Designing a minibinder against the biotin carboxyl carrier protein of acetyl-CoA carboxylase

The starting design is a helical minibinder of 87 residues that lays its first two helices against the biotin carboxyl carrier protein of acetyl-CoA carboxylase, from the Terrabacteria group. All structures and effects described here come from computation, and none from experiment.

The target, possibly one domain of the full protein: VCPPAASQEDAPTAPAAVSGTWVKAPLVGTYYAAPSPESEPFVTVGKRVKKGDVLMIIESMKLMNEVLCEQEGTVAEILVQNGDAVEFDQPILRIE

The starting design: SSEEARELAIRIIESMHQMLKNKEKLKEMAKKGGDEAKEEVREALAFLKREYRRLRRKLDRAAKEMKPKDAREAKRAFEELGKRLMQ

Modelled complex:
């Protein structure tokens, strides 16, 4: 007895062998890369970060919520831009 | 996987804590304000109700993938925080 070839309906490959850890939005809000429009961004691609460094601000309910680095590393990519709306658990940036 | 679902539930609970913290801060500010501060609190409550419903749905879906004990604990924590959030 030969079973038919299984069709693979699963999503294609998981994200390409992307190393590191995604930092996700802890709550719904608006992403800001810097503490004010005149300020330098907290982080940019290529910057080394340590535990406790501020990575971004998510403004929610008119209150600014700082998101802190939990794992040291280097910022490999950032998926959003200043002023973008973000949802709970949305990937924002990756640290490798 | 069961571990991924558990981790998501933890993040949902943490998000509930952050929303509660924000609500408490807004309530404190409203004690000092007038009609504008009261309107801001009303808007925040409407926002919280919408986000609470979204997070509840996400938690319910995650609970289907979790071990029964973990699911019960997560739902209990979520409901406890929800009561405080809606007060």
């Amino acid at each position: 007895v030969c079973p038919p070839a299984a069709s693979q309906e699963d999503a294609p490959t998981a994200p390409a062998a992307v190393s590191g850890t995604w930092v996700k939005a802890p709550l719904v809000g608006t992403y800001y890369a810097a503490p004010s429009p005149e300020s330098e961004p907290f982080v940019t691609v290529g910057k080394r970060v340590k535990k406790g460094d501020v990575l971004m601000i998510i403004e929610s309910m008119k209150l600014m919520n700082e998101v802190l680095c939990e794992q040291e590393g280097t910022v490999a990519e950032i998926l959003v831009q200043n002023g973008d709306a973000v949802e709970f658990d949305q990937p924002i940036l990756r640290i490798e | 996987s069961s571990e991924e679902a558990r981790e998501l539930a933890i993040r949902i609970i943490e998000s509930m804590h952050q929303m509660l913290k924000n609500k408490e801060k807004l309530k404190e500010m409203a004690k000092k304000g007038g009609d504008e501060a009261k309107e801001e609190v009303r808007e925040a409550l409407a926002f919280l109700k919408r986000e609470y419903r979204r997070l509840r749905r996400k938690l319910d879906r995650a609970a289907k993938e979790m071990k029964p004990k973990d699911a019960r604990e997560a739902k209990r924590a979520f409901e406890e925080l929800g009561k405080r959030l809606m007060q």

At one end of the interface, binder residues L8, R11, I12, S15, L55 and K58 gather around the target's F88. R11 also forms a salt bridge with target D89, while lying near the like charge of target K24. In the middle, binder S15 hydrogen bonds to the backbone of target P26, Q18 rests on target L27, and F47 and E51 cover target V28. At the other end, binder N22, F47 and L48 meet target M61, N22 and K25 lean on target L63, N22 hydrogen bonds to target N65, and E40 pairs with target K62.

Each variant carries one mutation in the binder and is compared with the best design so far, which at first is the starting design.

1. What happens when S15I puts a branched, nonpolar side chain in helix 1? Prediction: a large loss. The serine hydrogen bonds to the backbone of target P26 and sits against target F88. With isoleucine, the binder can no longer be placed reliably on the target. Isoleucine has no hydroxyl and needs more room, so it probably both removes the bond and crowds the site. S15 stays.

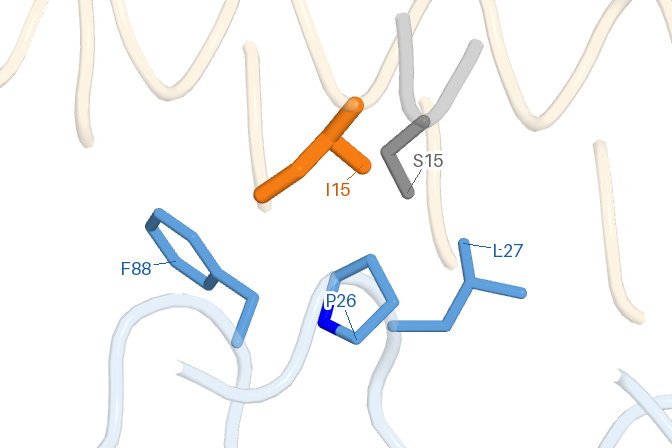
Binder mutation S15I near target P26, L27 and F88, with the old side chain in gray, the new one in orange and the target's residues in blue. The close-ups each come from a single predicted structure, whose polar contacts are dashed; only those that persist from model to model count as bonds in the text.

2. How does R11K, which exchanges one positive side chain for another in helix 1, affect the design? Prediction: the variant ranks worse. Arginine lies against target F88 and forms a salt bridge with target D89, whereas the lysine variant has no dependable bound position. Charge alone seems insufficient. Arginine's longer reach and flat guanidinium group, which can donate several hydrogen bonds, may matter too, and R11 is retained.

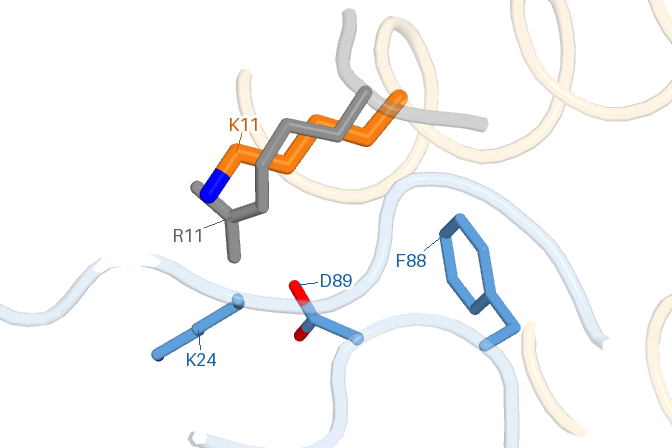
Binder mutation R11K beside target K24, F88 and D89.

3. What does the more flexible side chain of L55M do in helix 2? Prediction: no real change. Methionine rests against target F88 just as leucine does, and binder L26 picks up a contact with target L63 elsewhere. Both side chains offer the aromatic ring a nonpolar surface, which may be all it needs here. The design keeps its leucine.

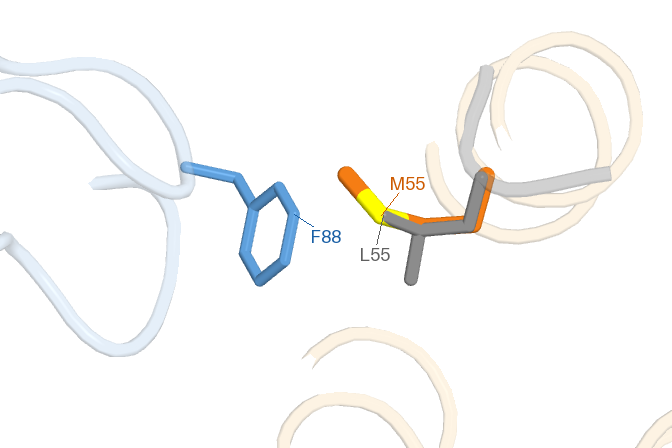
Binder mutation L55M next to target F88.

4. And if the same position is shortened with L55V? Prediction: this variant ranks about level with the starting design. Valine still reaches target F88. Binder M19 and L26 gain contacts with target L27 and L63 respectively, while R11 slips off F88. Position 55 appears tolerant of different nonpolar shapes, but with no advantage on offer, L55 stays.

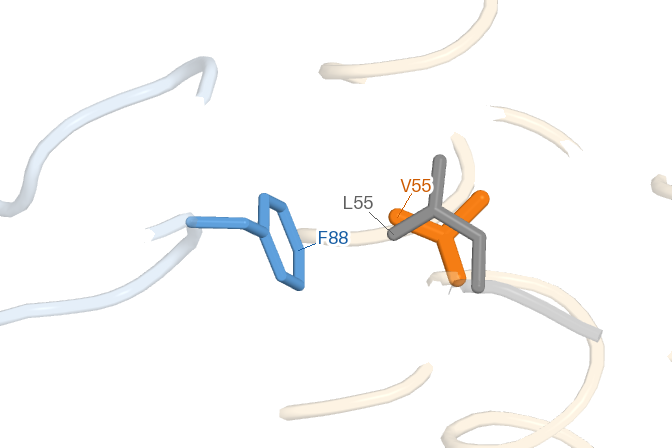
Binder mutation L55V with target F88.

5. What follows when F47E replaces an aromatic ring in helix 2 with an acid? Prediction: a gain. Phenylalanine covers target V28 and M61, while glutamate only grazes M61. Binder M19 now meets target L27, but R11 loses touch with target F88 and N22 with target M61. These contacts do not readily explain the improvement, although the ring may have been too bulky for the helices to settle well. F47E is carried forward into the best design so far.

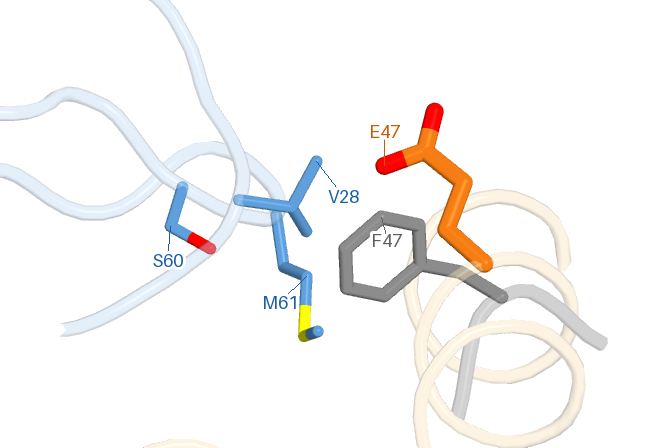
Binder mutation F47E near target V28, S60 and M61.

6. How does M29V, at the edge of the interface on helix 1, compare? Prediction: it ranks worse. Methionine only brushes target L63, and valine makes no lasting contact with the target. So light a contact hardly accounts for the loss. Valine branches close to the backbone and is less comfortable in a helix, so the cost may lie within the binder itself. M29 is kept.

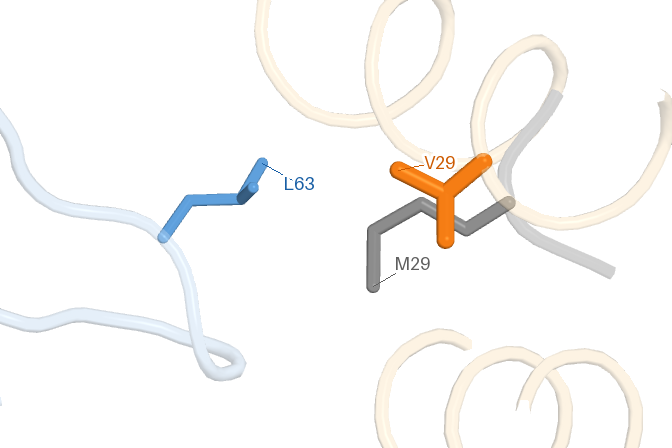
Binder mutation M29V alongside target L63.

7. What is the effect of E47Q, which removes the charge at position 47 but keeps the shape? Prediction: essentially none. Glutamine makes the same glancing contact with target M61 as glutamate. This suggests that the earlier gain owes more to replacing phenylalanine with a slimmer, polar side chain than to adding a negative charge. The best design so far keeps E47.

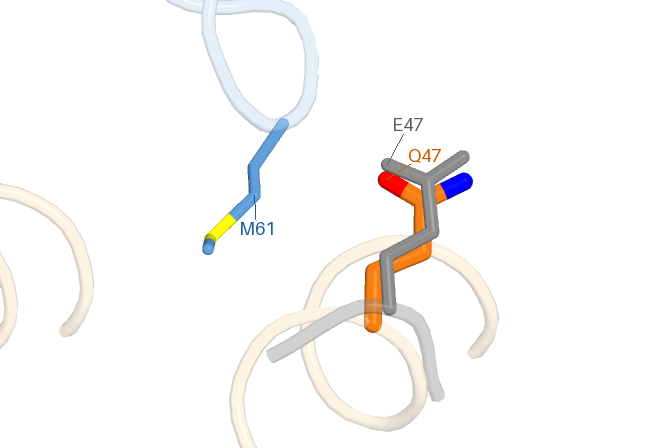
Binder mutation E47Q next to target M61.

8. Where does S15E, a longer and charged side chain at position 15, leave the design? Prediction: it ranks far worse. Serine's hydrogen bond to the backbone of target P26 and its contact with target F88 give way to a complex with no trustworthy arrangement. A carboxylate cannot ordinarily donate a hydrogen bond and is costly to bury. Since isoleucine and glutamate both fare badly, the site probably calls for a small side chain with a hydroxyl. S15 remains.

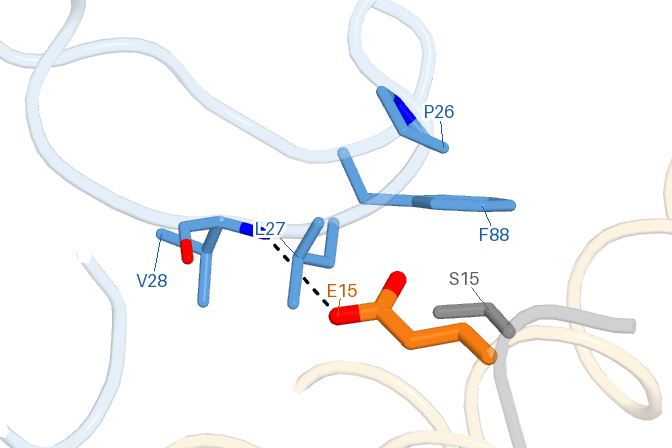
Binder mutation S15E among target P26, L27, V28 and F88.

9. What comes of placing an aromatic ring in helix 2 with E51Y? Prediction: a loss. Glutamate touches target V28 and M61, and tyrosine keeps those contacts while spreading to target L27 and F88. Touching more of the target is evidently no guarantee of a better fit. The rigid ring may sit awkwardly between the two proteins, though the contacts alone do not show this. The mutation is dropped.

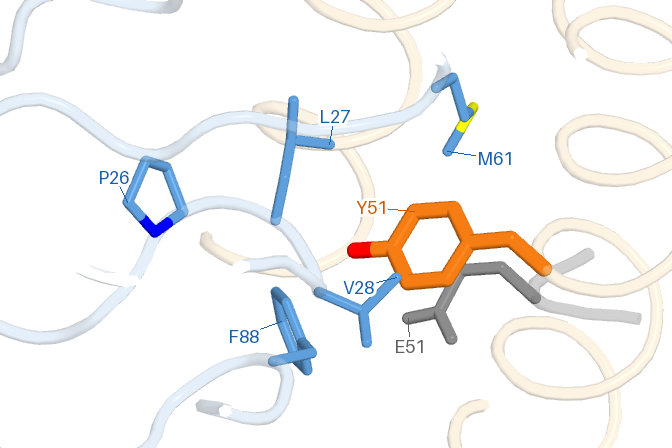
Binder mutation E51Y amid target P26, L27, V28, M61 and F88.

10. What happens when L48G removes a side chain from helix 2 altogether? Prediction: the variant ranks better. Leucine presses against target M61, which glycine scarcely reaches. However, binder N22 and L26 now contact M61, and E47 forms a hydrogen bond to its backbone. The likely reading is that the vacated space lets the target's methionine loop nestle closer, outweighing glycine's usual cost in a helix. L48G joins F47E in the best design so far.

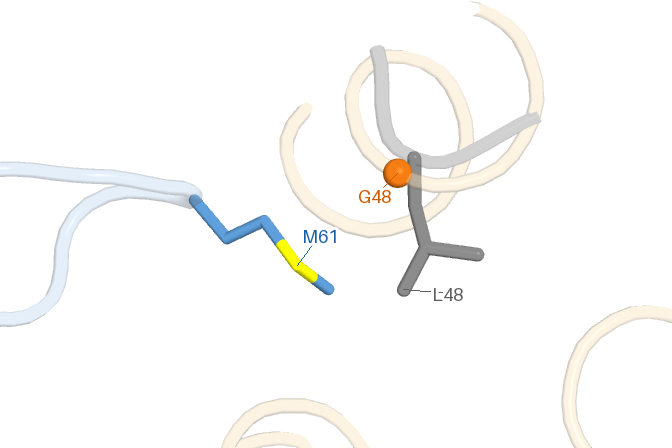
Binder mutation L48G beside target M61.

11. How does the design respond to L26M in helix 1? Prediction: a loss. Leucine lies against target M61 and L63, whereas methionine keeps L63 but trades M61 for target K62. Elsewhere, binder R11 regains target F88 and E43 forms a salt bridge with K62, without making up the difference. Leucine's compact, branched shape may be the better wall for the space around target M61, and L26 stays.

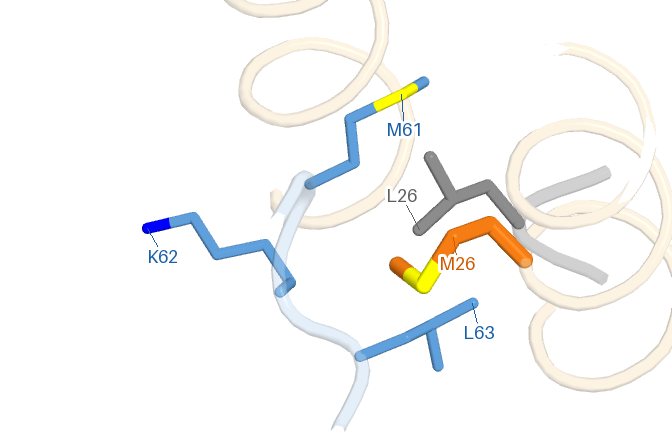
Binder mutation L26M near target M61, K62 and L63.

12. What does E51Q, turning an acid in helix 2 into an amide, bring? Prediction: a gain. Glutamate simply rests on target V28. Glutamine keeps that contact and adds hydrogen bonds to the V28 backbone and to target S60, while binder E43 forms a salt bridge with target K62. An amide can both donate and accept hydrogen bonds, and it is easier to bury than a charge. That would explain why it suits a position where tyrosine's extra bulk does not help. E51Q is carried forward with F47E and L48G.

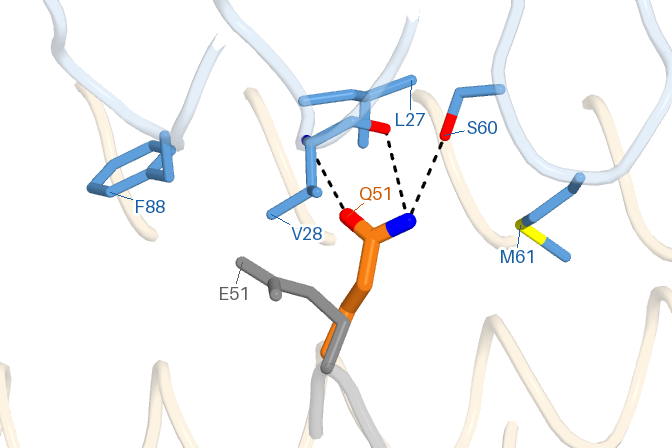
Binder mutation E51Q among target L27, V28, S60, M61 and F88.

13. How does N22Y, a larger polar side chain in helix 1, fare? Prediction: it ranks far worse. Asparagine contacts target M61 and L63 and hydrogen bonds to target N65. Tyrosine does all of this and reaches target L27 as well, but binder L8, further along the helix, loses target F88. The ring may be levering helix 1 out of its preferred position, although that is only an inference. N22 is retained.

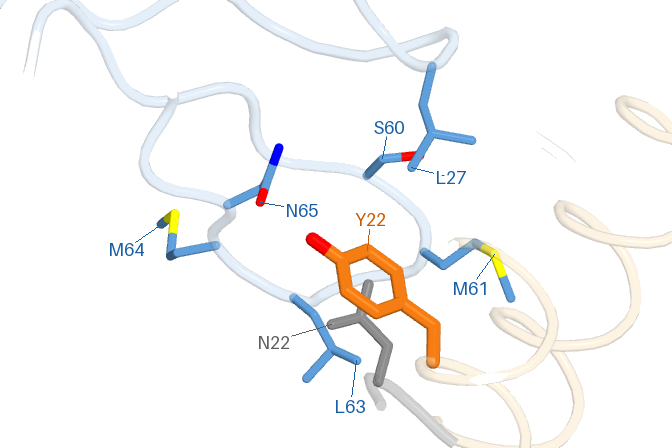
Binder mutation N22Y with target L27, S60, M61, L63, M64 and N65.

14. What if G48E gives position 48 a side chain again, this time an acidic one? Prediction: a large loss. Glutamate makes fuller contact with target M61 than glycine does, but binder M19 loses M61, L8 loses target F88, and the salt bridge between binder E43 and target K62 disappears. Both leucine and glutamate rank below glycine here, which suggests that the target's M61 needs the room. Placing a charge against methionine may add to the cost. G48 stays.

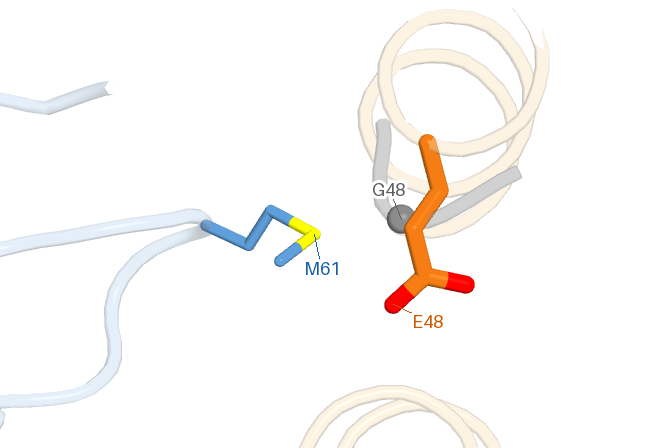
Binder mutation G48E against target M61.

15. What does reversing the charge in helix 1 with R11E do? Prediction: the variant ranks far worse. Arginine forms a salt bridge with target D89 while sitting near the positive target K24. Glutamate removes that like-charge pairing but creates another with D89, and the salt bridge is gone. The acidic D89 appears to be the neighbor that matters more, so R11 is kept.

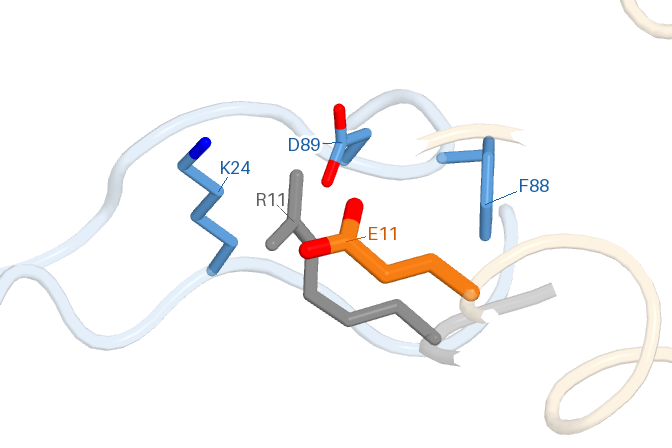
Binder mutation R11E near target K24, F88 and D89.

16. How does a neutral, polar side chain do there, as in R11Q? Prediction: a loss. Glutamine lies against target F88 and avoids any like charge, but it gives up the salt bridge to target D89. The drop is smaller than with glutamate, consistent with losing an attraction without adding a repulsion. The arginine remains.

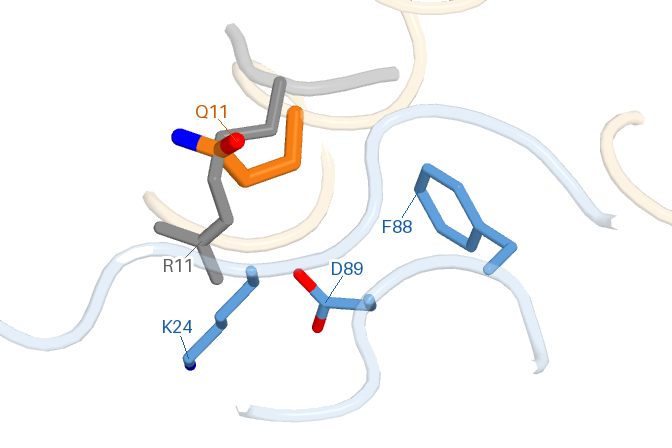
Binder mutation R11Q with target K24, F88 and D89.

17. And what of R11G, which leaves no side chain at that position? Prediction: a large loss. The salt bridge to target D89 vanishes, and glycine makes only faint contact with target F88. It may also loosen the helix, and unlike at position 48, no new contacts appear elsewhere in return. With lysine, glutamate, glutamine and glycine all ranking lower, arginine's combination of charge and shape seems to be what counts, and it stays.

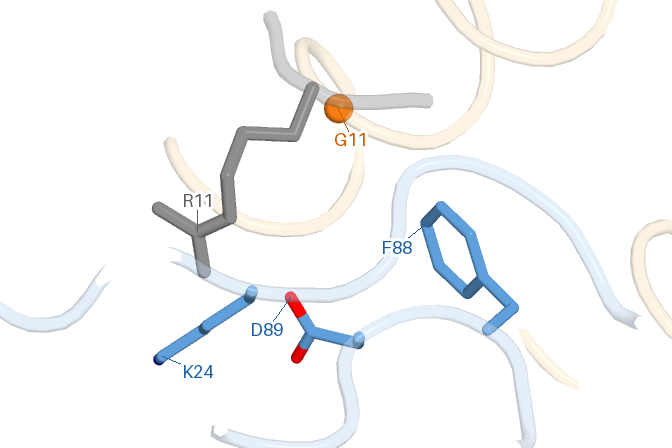
Binder mutation R11G beside target K24, F88 and D89.

18. What results when E43Y swaps an acid in helix 2 for an aromatic side chain? Prediction: the ranking is about unchanged. Glutamate forms a salt bridge with target K62, while tyrosine has no persistent contact with the target. This bridge therefore seems dispensable, perhaps because water competes for both charges. It also suggests that the gain from E51Q comes from the glutamine's own hydrogen bonds more than from the bridge that appears with them. E43 is left in place.

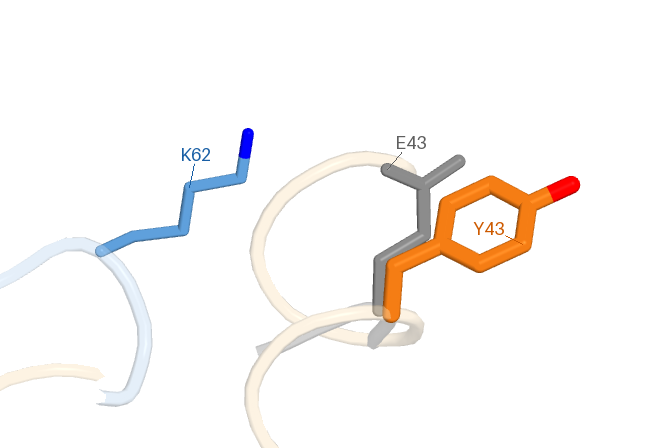
Binder mutation E43Y next to target K62.

The best design overall carries F47E, L48G and E51Q, all in helix 2. It ranks far better than the starting design, and its interface is predicted with confidence.

Its sequence: SSEEARELAIRIIESMHQMLKNKEKLKEMAKKGGDEAKEEVREALAEGKRQYRRLRRKLDRAAKEMKPKDAREAKRAFEELGKRLMQ

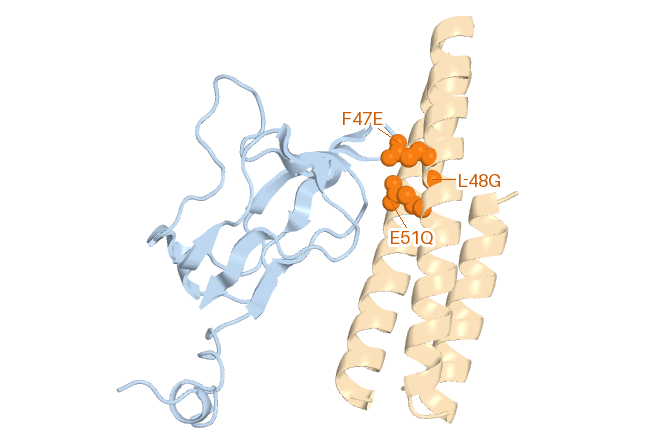
The whole final complex, with the target in pale blue, the binder in pale orange and the side chains that differ from the start as orange spheres.

What, then, does this target want from a binder? The predictions favor three well-matched polar side chains in helix 1: arginine at 11 to pair with target D89, a small serine at 15 to bond with the backbone of target P26, and a compact asparagine at 22 to meet target N65. In helix 2, they favor glutamine at 51, bonding with target S60 and the backbone of target V28.

They also favor a nonpolar setting for the target's protruding side chains. Binder L8, I12, L55 and the stem of K58 surround target F88, with leucine, methionine or valine all acceptable at 55. Target M61 is best given room by glycine at 48 and a slim polar residue at 47, where glutamate reaches its backbone, with binder M19, L26 and A44 lining the space. Methionine is preferred to valine at 29, while the salt bridge from 43 to target K62 appears optional.

The predictions argue against larger side chains at 15 and 48, aromatic rings at 22, 47 and 51, methionine at 26, and replacing the arginine at 11, above all with an acid or glycine. On this surface, leaving space and matching hydrogen bonds is expected to do more for binding than adding bulk.